Biochemist: The target is Basic proline-rich protein from Streptomyces: MQPQQPNPYGAGYSPYPPPPAPAPGGRSGGVPGWLWGIGGVLLASAAWGGVLFATGALGGDDKPDLAGYAFADDLCAAADISAFEDDYELDSEPLARSFDGDTLAIGTCDFTLAPIGDDDYNSAYVTYDASWHRGSDPAPEFADSYRFFEQYGDDGFAYTVEELSGLGQEAYLVTRTNDADELDWVILAVRDGWFQASVTWNAYLDTPEYAELVDPRRVTGMLRSATESTLAALRE

The starting minibinder is: GDKIIVHVKRKGDDDYEIDVEPNLKGANPLPPARRQPQIDREVINEDDDPDRPIKVHAHVSGDIITVRIKDGDNKHFFILPL

In silico complex, binder last:
Amino acid sequence: MQPQQPNPYGAGYSPYPPPPAPAPGGRSGGVPGWLWGIGGVLLASAAWGGVLFATGALGGDDKPDLAGYAFADDLCAAADISAFEDDYELDSEPLARSFDGDTLAIGTCDFTLAPIGDDDYNSAYVTYDASWHRGSDPAPEFADSYRFFEQYGDDGFAYTVEELSGLGQEAYLVTRTNDADELDWVILAVRDGWFQASVTWNAYLDTPEYAELVDPRRVTGMLRSATESTLAALRE
Amino acid sequence: GDKIIVHVKRKGDDDYEIDVEPNLKGANPLPPARRQPQIDREVINEDDDPDRPIKVHAHVSGDIITVRIKDGDNKHFFILPL
């Protein structure tokens, strides 16, 4: 058994830095007298500066734009599960985890929920994620990270991908159904500048009776409400 | 490929031994959107008392595994590193 993370799988951010700037163009020849050497250095610096500017390597628009979302080291304090409480009750203490890195900060909050009144073992695992990108703009990769699921099939799972409006600058809803056509996984992911957040609902469907009660529109509504409320709490 | 096997043995009332095989301590987490299809899970209930069965479910989220145990009307919840 091994943990397999050979490549990022497109979970709404990339830990890889942008490519390095292009190498400078041609160089001055040998070292002449000291006056010629000073002139050569100035010309090479100007040419290098021009190349960097043309490629955007020196642009000031690489500053992080976290859209007003400050890092929260306990995401569970902001994670609002009230949208789930008409259908679910907490089955355990929530678990908060965080990492405050130089180029990327991450927070997660994991909830384990049970349907109200359930005498079986049906469950919903709801995970809140937030990431604050500080090193590079995640926007170029965000959409592809979720549209990838349009082609992502395996032995018994089918996926759908929908772009949502009205949440941040970009938002996606991805759903999964099993081979019995039962909804068992949904993620709503949002990007706003260099900030990203998601809420994931993952069901353990212990009984077919409960699986038939799972309404995809209801689940989507709960995720949207949870996302809106939690983003408001994180924004101040 | 590889799968996660969770062994559960009831040691007494409200007392359980839980062992995760293989031990994935220090494993790099997968992004949430891509974790579900790659790992097979199997739960082995080593309690052989048919008059008092327990239900066990294991759920992987990132680099943790949540193990839930229902023993009659009692529910137990354990969070373990993956």

Structural biologist: Every structure and outcome here is predicted, and none rests on a binding measurement.

Biochemist: The first round mutates the binder with Q38->E + I64->N + F77->W. Q38 grazes target Y152, I64 rests on target L95 and R97, and F77 on target S92 and T112. What happens?

Structural biologist: It ranks lower, so the start remains the incumbent. With no reliable pose, the cause is unclear.

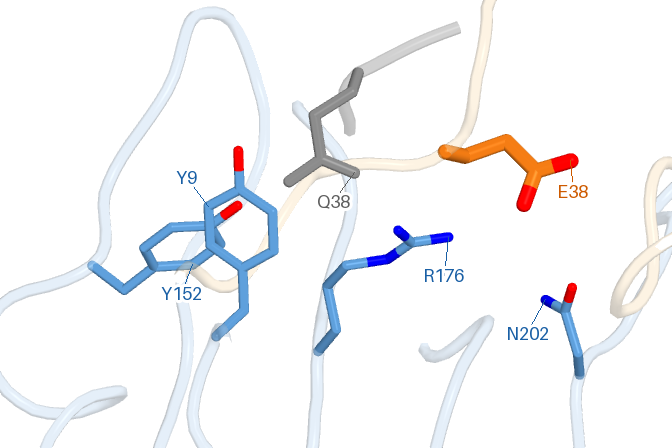
Q38->E on the earlier pose near target Y9, Y152, R176 and N202, with the old side chain gray, the new orange and target residues blue. Dashes in these pictures mark polar contacts in a single prediction; some don't hold up in repeat predictions, and the text doesn't count them.

Biochemist: And K55->Q + D63->Q? K55 touches target Y121 and pairs with target D206; D63 pairs with target R97.

Structural biologist: Predicted binding is greatly reduced. The pose is uncertain, but removing two salt-bridging charges is a plausible cause.

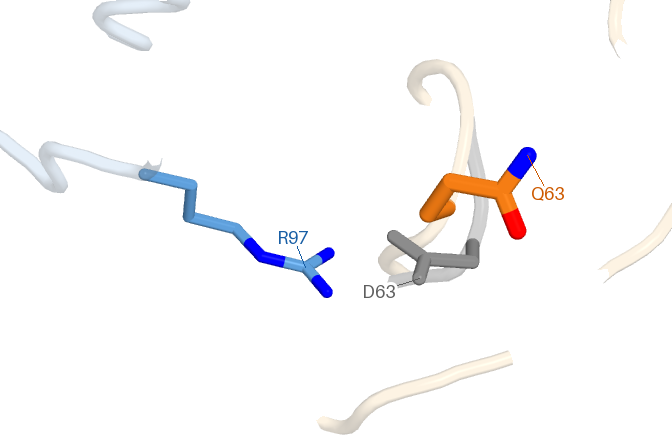
D63->Q on the earlier pose, beside target R97.

Biochemist: What about H59->T, where the ring lies against target Y125 and N202?

Structural biologist: It scores far below the incumbent. No dependable pose emerges; threonine may be too short to replace the ring's packing.

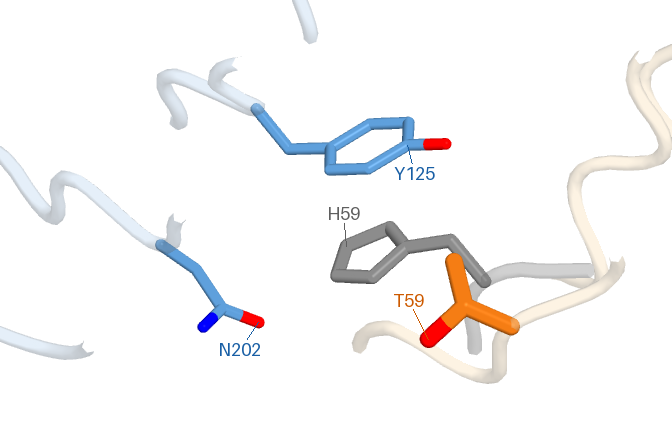
H59->T on the earlier pose, with target Y125 and N202.

Biochemist: H57->Q + R68->K changes neighboring strands. Both residues contact target Y121 and Y125; H57 also meets target Y204, and R68 target D91, T112 and S123.

Structural biologist: That ranks higher and becomes the incumbent. In a different pose, Q57 hydrogen-bonds to the target's S123, Y125 and Y121 backbone, while K68 keeps the salt bridge to target D91. Glutamine's flexible amide may suit this polar patch, though neither mutation is isolated.

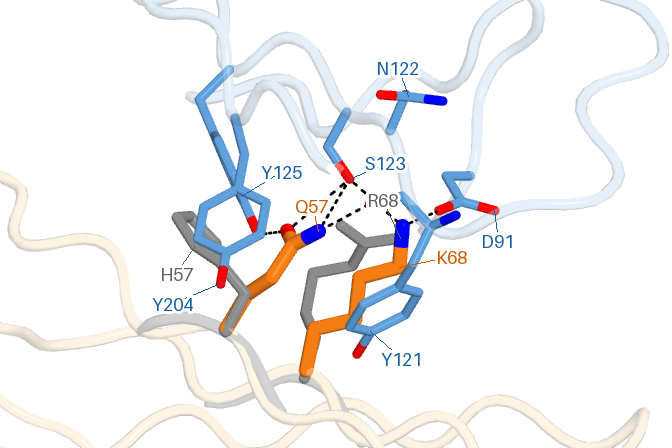
H57->Q + R68->K near target D91, Y121, S123 and Y125, with the old binder on the new pose.

Biochemist: Strand residue I64 now leans on target R97. How does I64->G fare?

Structural biologist: It is inferior by the score. The pose changes and glycine makes no lasting contact, probably sacrificing both packing and strand rigidity.

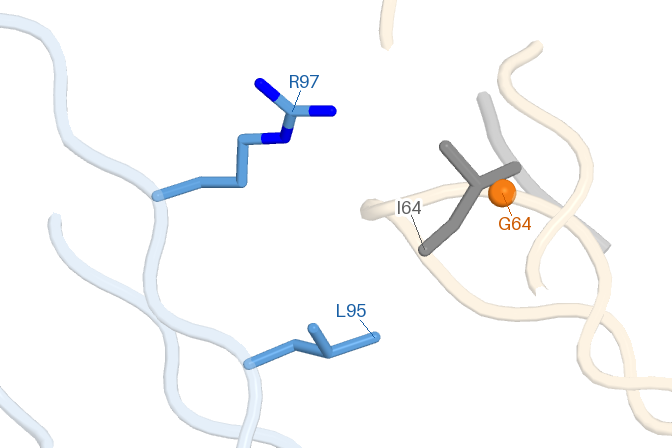
I64->G beside target L95 and R97.

Biochemist: And P29->I, at a loop position without steady target contact?

Structural biologist: Predicted binding is essentially unchanged, so proline stays. Isoleucine finds no partner either.

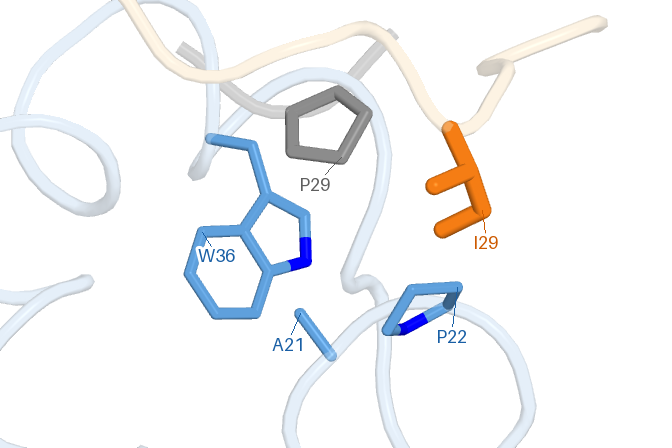
P29->I near target A21, P22 and W36, with the old binder on the new pose.

Biochemist: What of A27->R + L30->R + I64->V? Only I64 has a steady partner, target R97.

Structural biologist: It roughly ties, and the incumbent stands. Neither loop arginine engages, and valine brushes target L95 and R97. Its branched side chain may support the strand where glycine cannot.

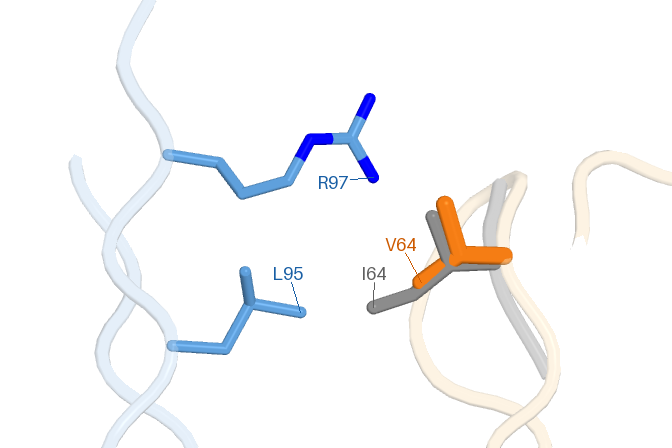
I64->V beside target L95 and R97.

Biochemist: Loop residue R35 hydrogen-bonds to target S145 and contacts target Y146. What does R35->P do?

Structural biologist: Predicted binding improves, and the mutation is kept. In a new pose, proline sits against the target helix at S145, Y146 and F149. Its nonpolar ring likely suits those aromatics and may stiffen the loop.

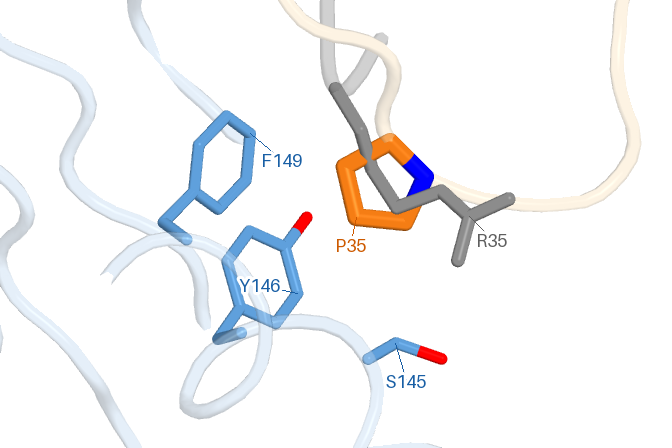
R35->P with target S145, Y146 and F149.

Biochemist: And D63->N, at the loop's salt bridge to target R97?

Structural biologist: It scores about level and is not adopted. Asparagine only skims target R97, so the bridge seems dispensable here. That casts suspicion on K55->Q earlier, although the background and replacement differ.

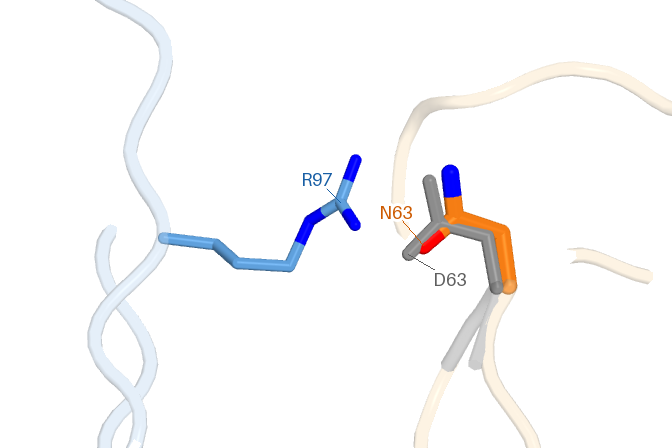
D63->N beside target R97.

Biochemist: Next is P31->R + Q38->P. In this loop, P31 has no steady partner, and Q38 lightly touches target R176, W185 and N202.

Structural biologist: The pair scores above the incumbent and replaces it. R31 reaches target I106, P38 settles on target R176 and W185, and L30 gains target R97 and S98. Broader loop packing probably helps, but the credit cannot be divided.

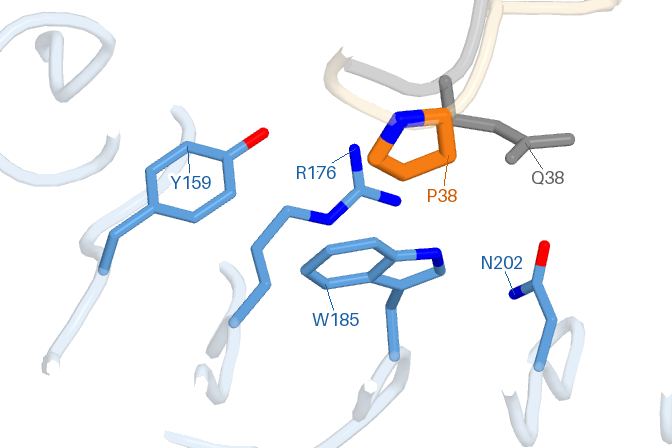
Q38->P among target Y159, R176, W185 and N202.

Biochemist: What about P38->Q + Q57->E? P38 has that packing, and Q57 hydrogen-bonds to the target's Y121 backbone.

Structural biologist: It ranks far lower. Q38 scarcely reaches the target, while E57 contacts target Y125 and Y204 without the backbone bond. Lost proline packing could matter, as could a negative charge near target D206.

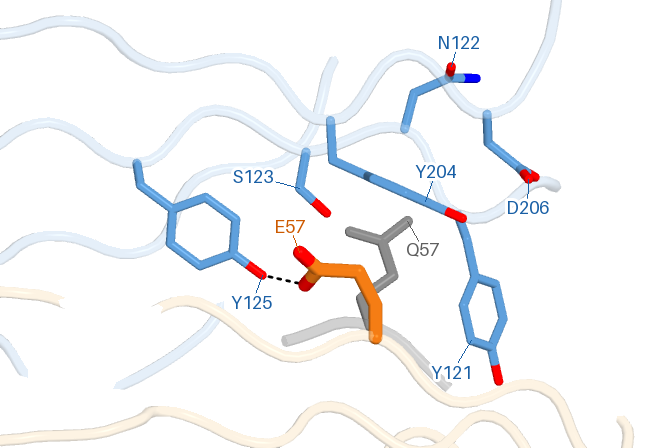
Q57->E near target Y121, Y125, Y204 and D206.

Biochemist: And A33->I + Q57->H + D63->Y? A33 has no steady contact, Q57 has that backbone bond, and D63 pairs with target R97.

Structural biologist: Predicted binding is sharply reduced. I33 grazes target L104, H57 meets target Y121, Y125 and Y204, and Y63 lies on target R97 and T108. L30 loses target R97 and S98, perhaps displaced by the tyrosine, though any of the mutations could contribute.

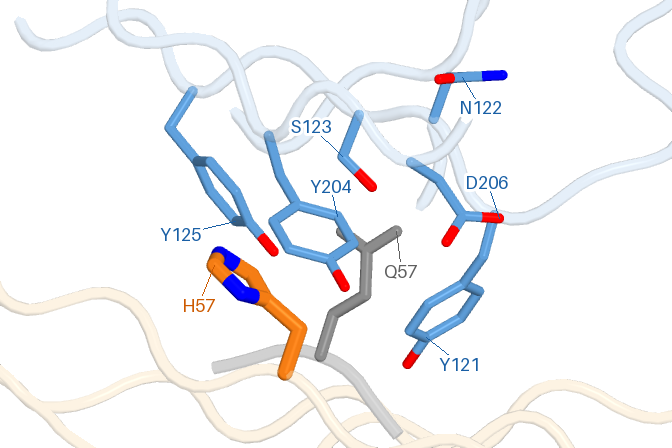
Q57->H near target Y121, Y125 and Y204.

Biochemist: How does P29->I do on this incumbent, where P29 still lacks a partner?

Structural biologist: It ranks about the same and is left out. Contacts shift elsewhere, but isoleucine again stays unengaged.

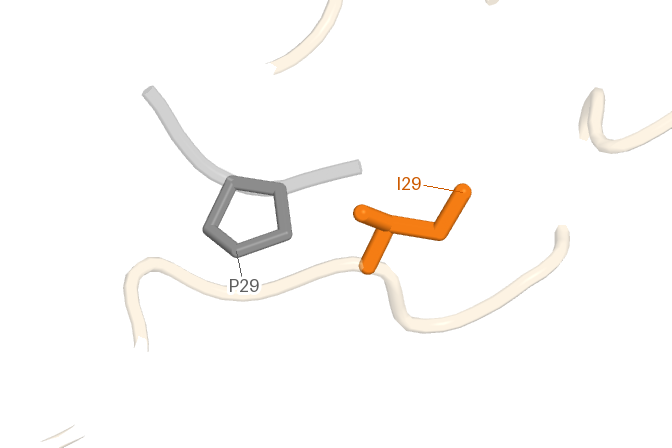
P29->I, with the old binder on the new pose and no target residue close enough to draw.

Biochemist: L30 lies against target R97, S98, I106 and T108. What about L30->M?

Structural biologist: The score hardly moves, so leucine remains. Methionine keeps those partners except T108, suggesting that a similar hydrophobic chain serves equally.

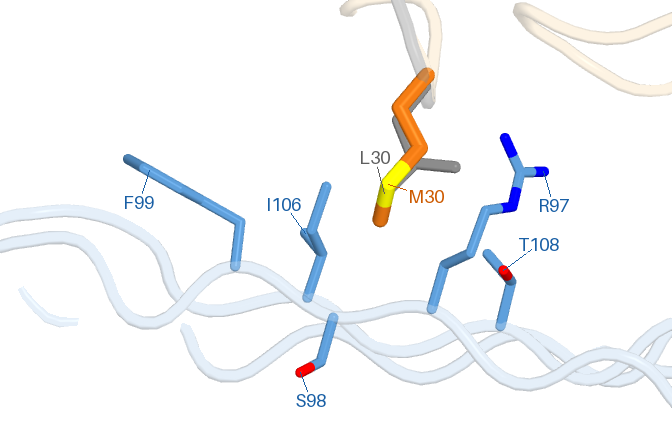
L30->M with target R97, S98, I106 and T108.

Biochemist: And H59->Y? Histidine now touches target Y125 and N202 and hydrogen-bonds to target Y204.

Structural biologist: Predicted binding is about unchanged, and H59 stays. Tyrosine still covers target Y125 and N202 and bonds to target T127 instead. Given the threonine result, a ring seems to be what matters.

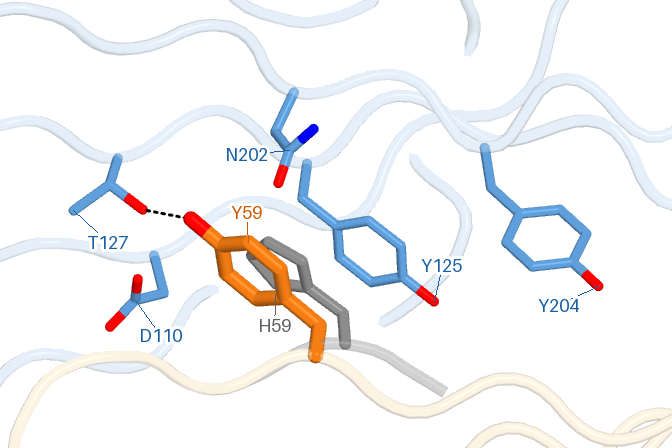
H59->Y among target Y125, T127, N202 and Y204.

Biochemist: Consider K25->E + R34->K + K68->S. The two loop residues lack steady contacts; K68 pairs with target D91 and contacts target Y121 and S123.

Structural biologist: This is superior by the score, and all three carry forward. E25 stays free, K34 brushes target S145, and S68 grazes target Y121. Those contacts do not explain the gain. The shifted pose might: R31 now hydrogen-bonds to target S131, and R41 forms a salt bridge with target D206.

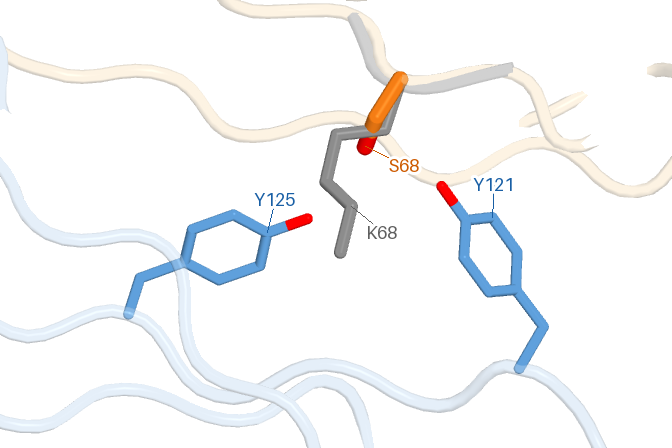
K68->S near target Y121 and Y125, with the old binder on the new pose.

Biochemist: What does T66->Y do, where the strand's threonine just reaches target Y125?

Structural biologist: It scores below the incumbent. Tyrosine rests on target L95 and hydrogen-bonds to target D110, but L30 loses target R97, and R31 loses target I106 and S131. The added bulk may unseat that loop.

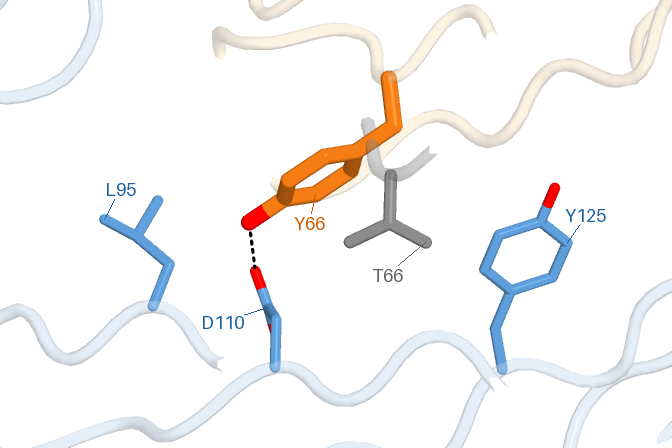
T66->Y with target L95, D110 and Y125.

Biochemist: And E25->Q + F77->R? E25 is unengaged, and strand residue F77 sits on target S92.

Structural biologist: Predicted binding is reduced. Q25 skims target Q5, and R77 keeps target S92 while pairing with target D91. However, the bridges from D40 to target R176 and R41 to target D206 disappear, which may outweigh the new one.

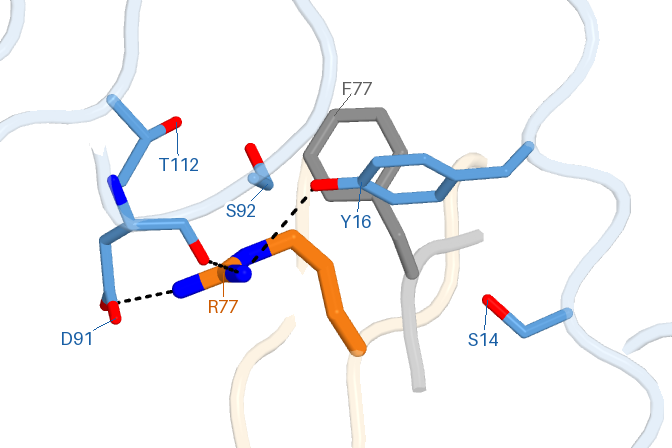
F77->R near target D91, S92 and T112.

Biochemist: Which design is best overall?

Structural biologist: The incumbent, carrying K25->E + P31->R + R34->K + R35->P + Q38->P + H57->Q + R68->S, ranks far above the start and has a confidently predicted interface: GDKIIVHVKRKGDDDYEIDVEPNLEGANPLRPAKPQPPIDREVINEDDDPDRPIKVQAHVSGDIITVSIKDGDNKHFFILPL

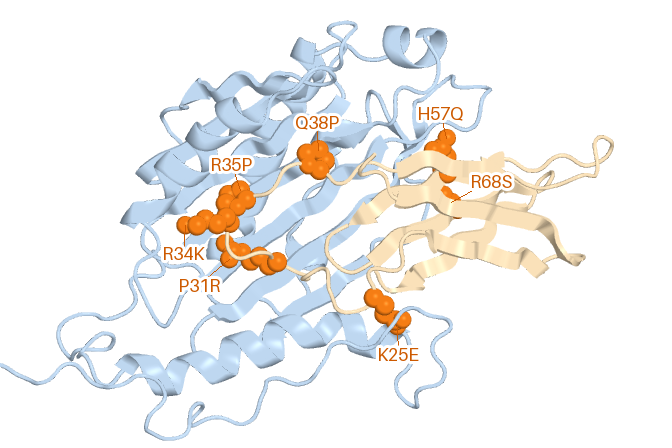
The whole final complex, with the target pale blue, the binder pale orange and side chains differing from the start as orange spheres.

Biochemist: So what does this target want from a binder?

Structural biologist: The predictions favor a closely packed loop: proline at 35 against target Y146 and F149, leucine or methionine at 30, and, on joint evidence, arginine at 31 by target I106 with proline at 38 on target R176 and W185.

On the strands, they favor a ring at 59 against target Y125, a branched hydrophobic residue at 64 by target R97, and probably glutamine at 57 and lysine at 55 by target Y121, with phenylalanine at 77. D40, R41 and K75 supply modelled salt bridges to target R176, D206 and D91, whereas the charges at 63 and 68 look optional.

They disfavor threonine at 59, glycine at 64 and tyrosine at 66. Glutamate or histidine at 57 and arginine or tryptophan at 77 are suspect, though seen only in combinations. Above all, they argue against adding a local contact at the cost of the loop's packing.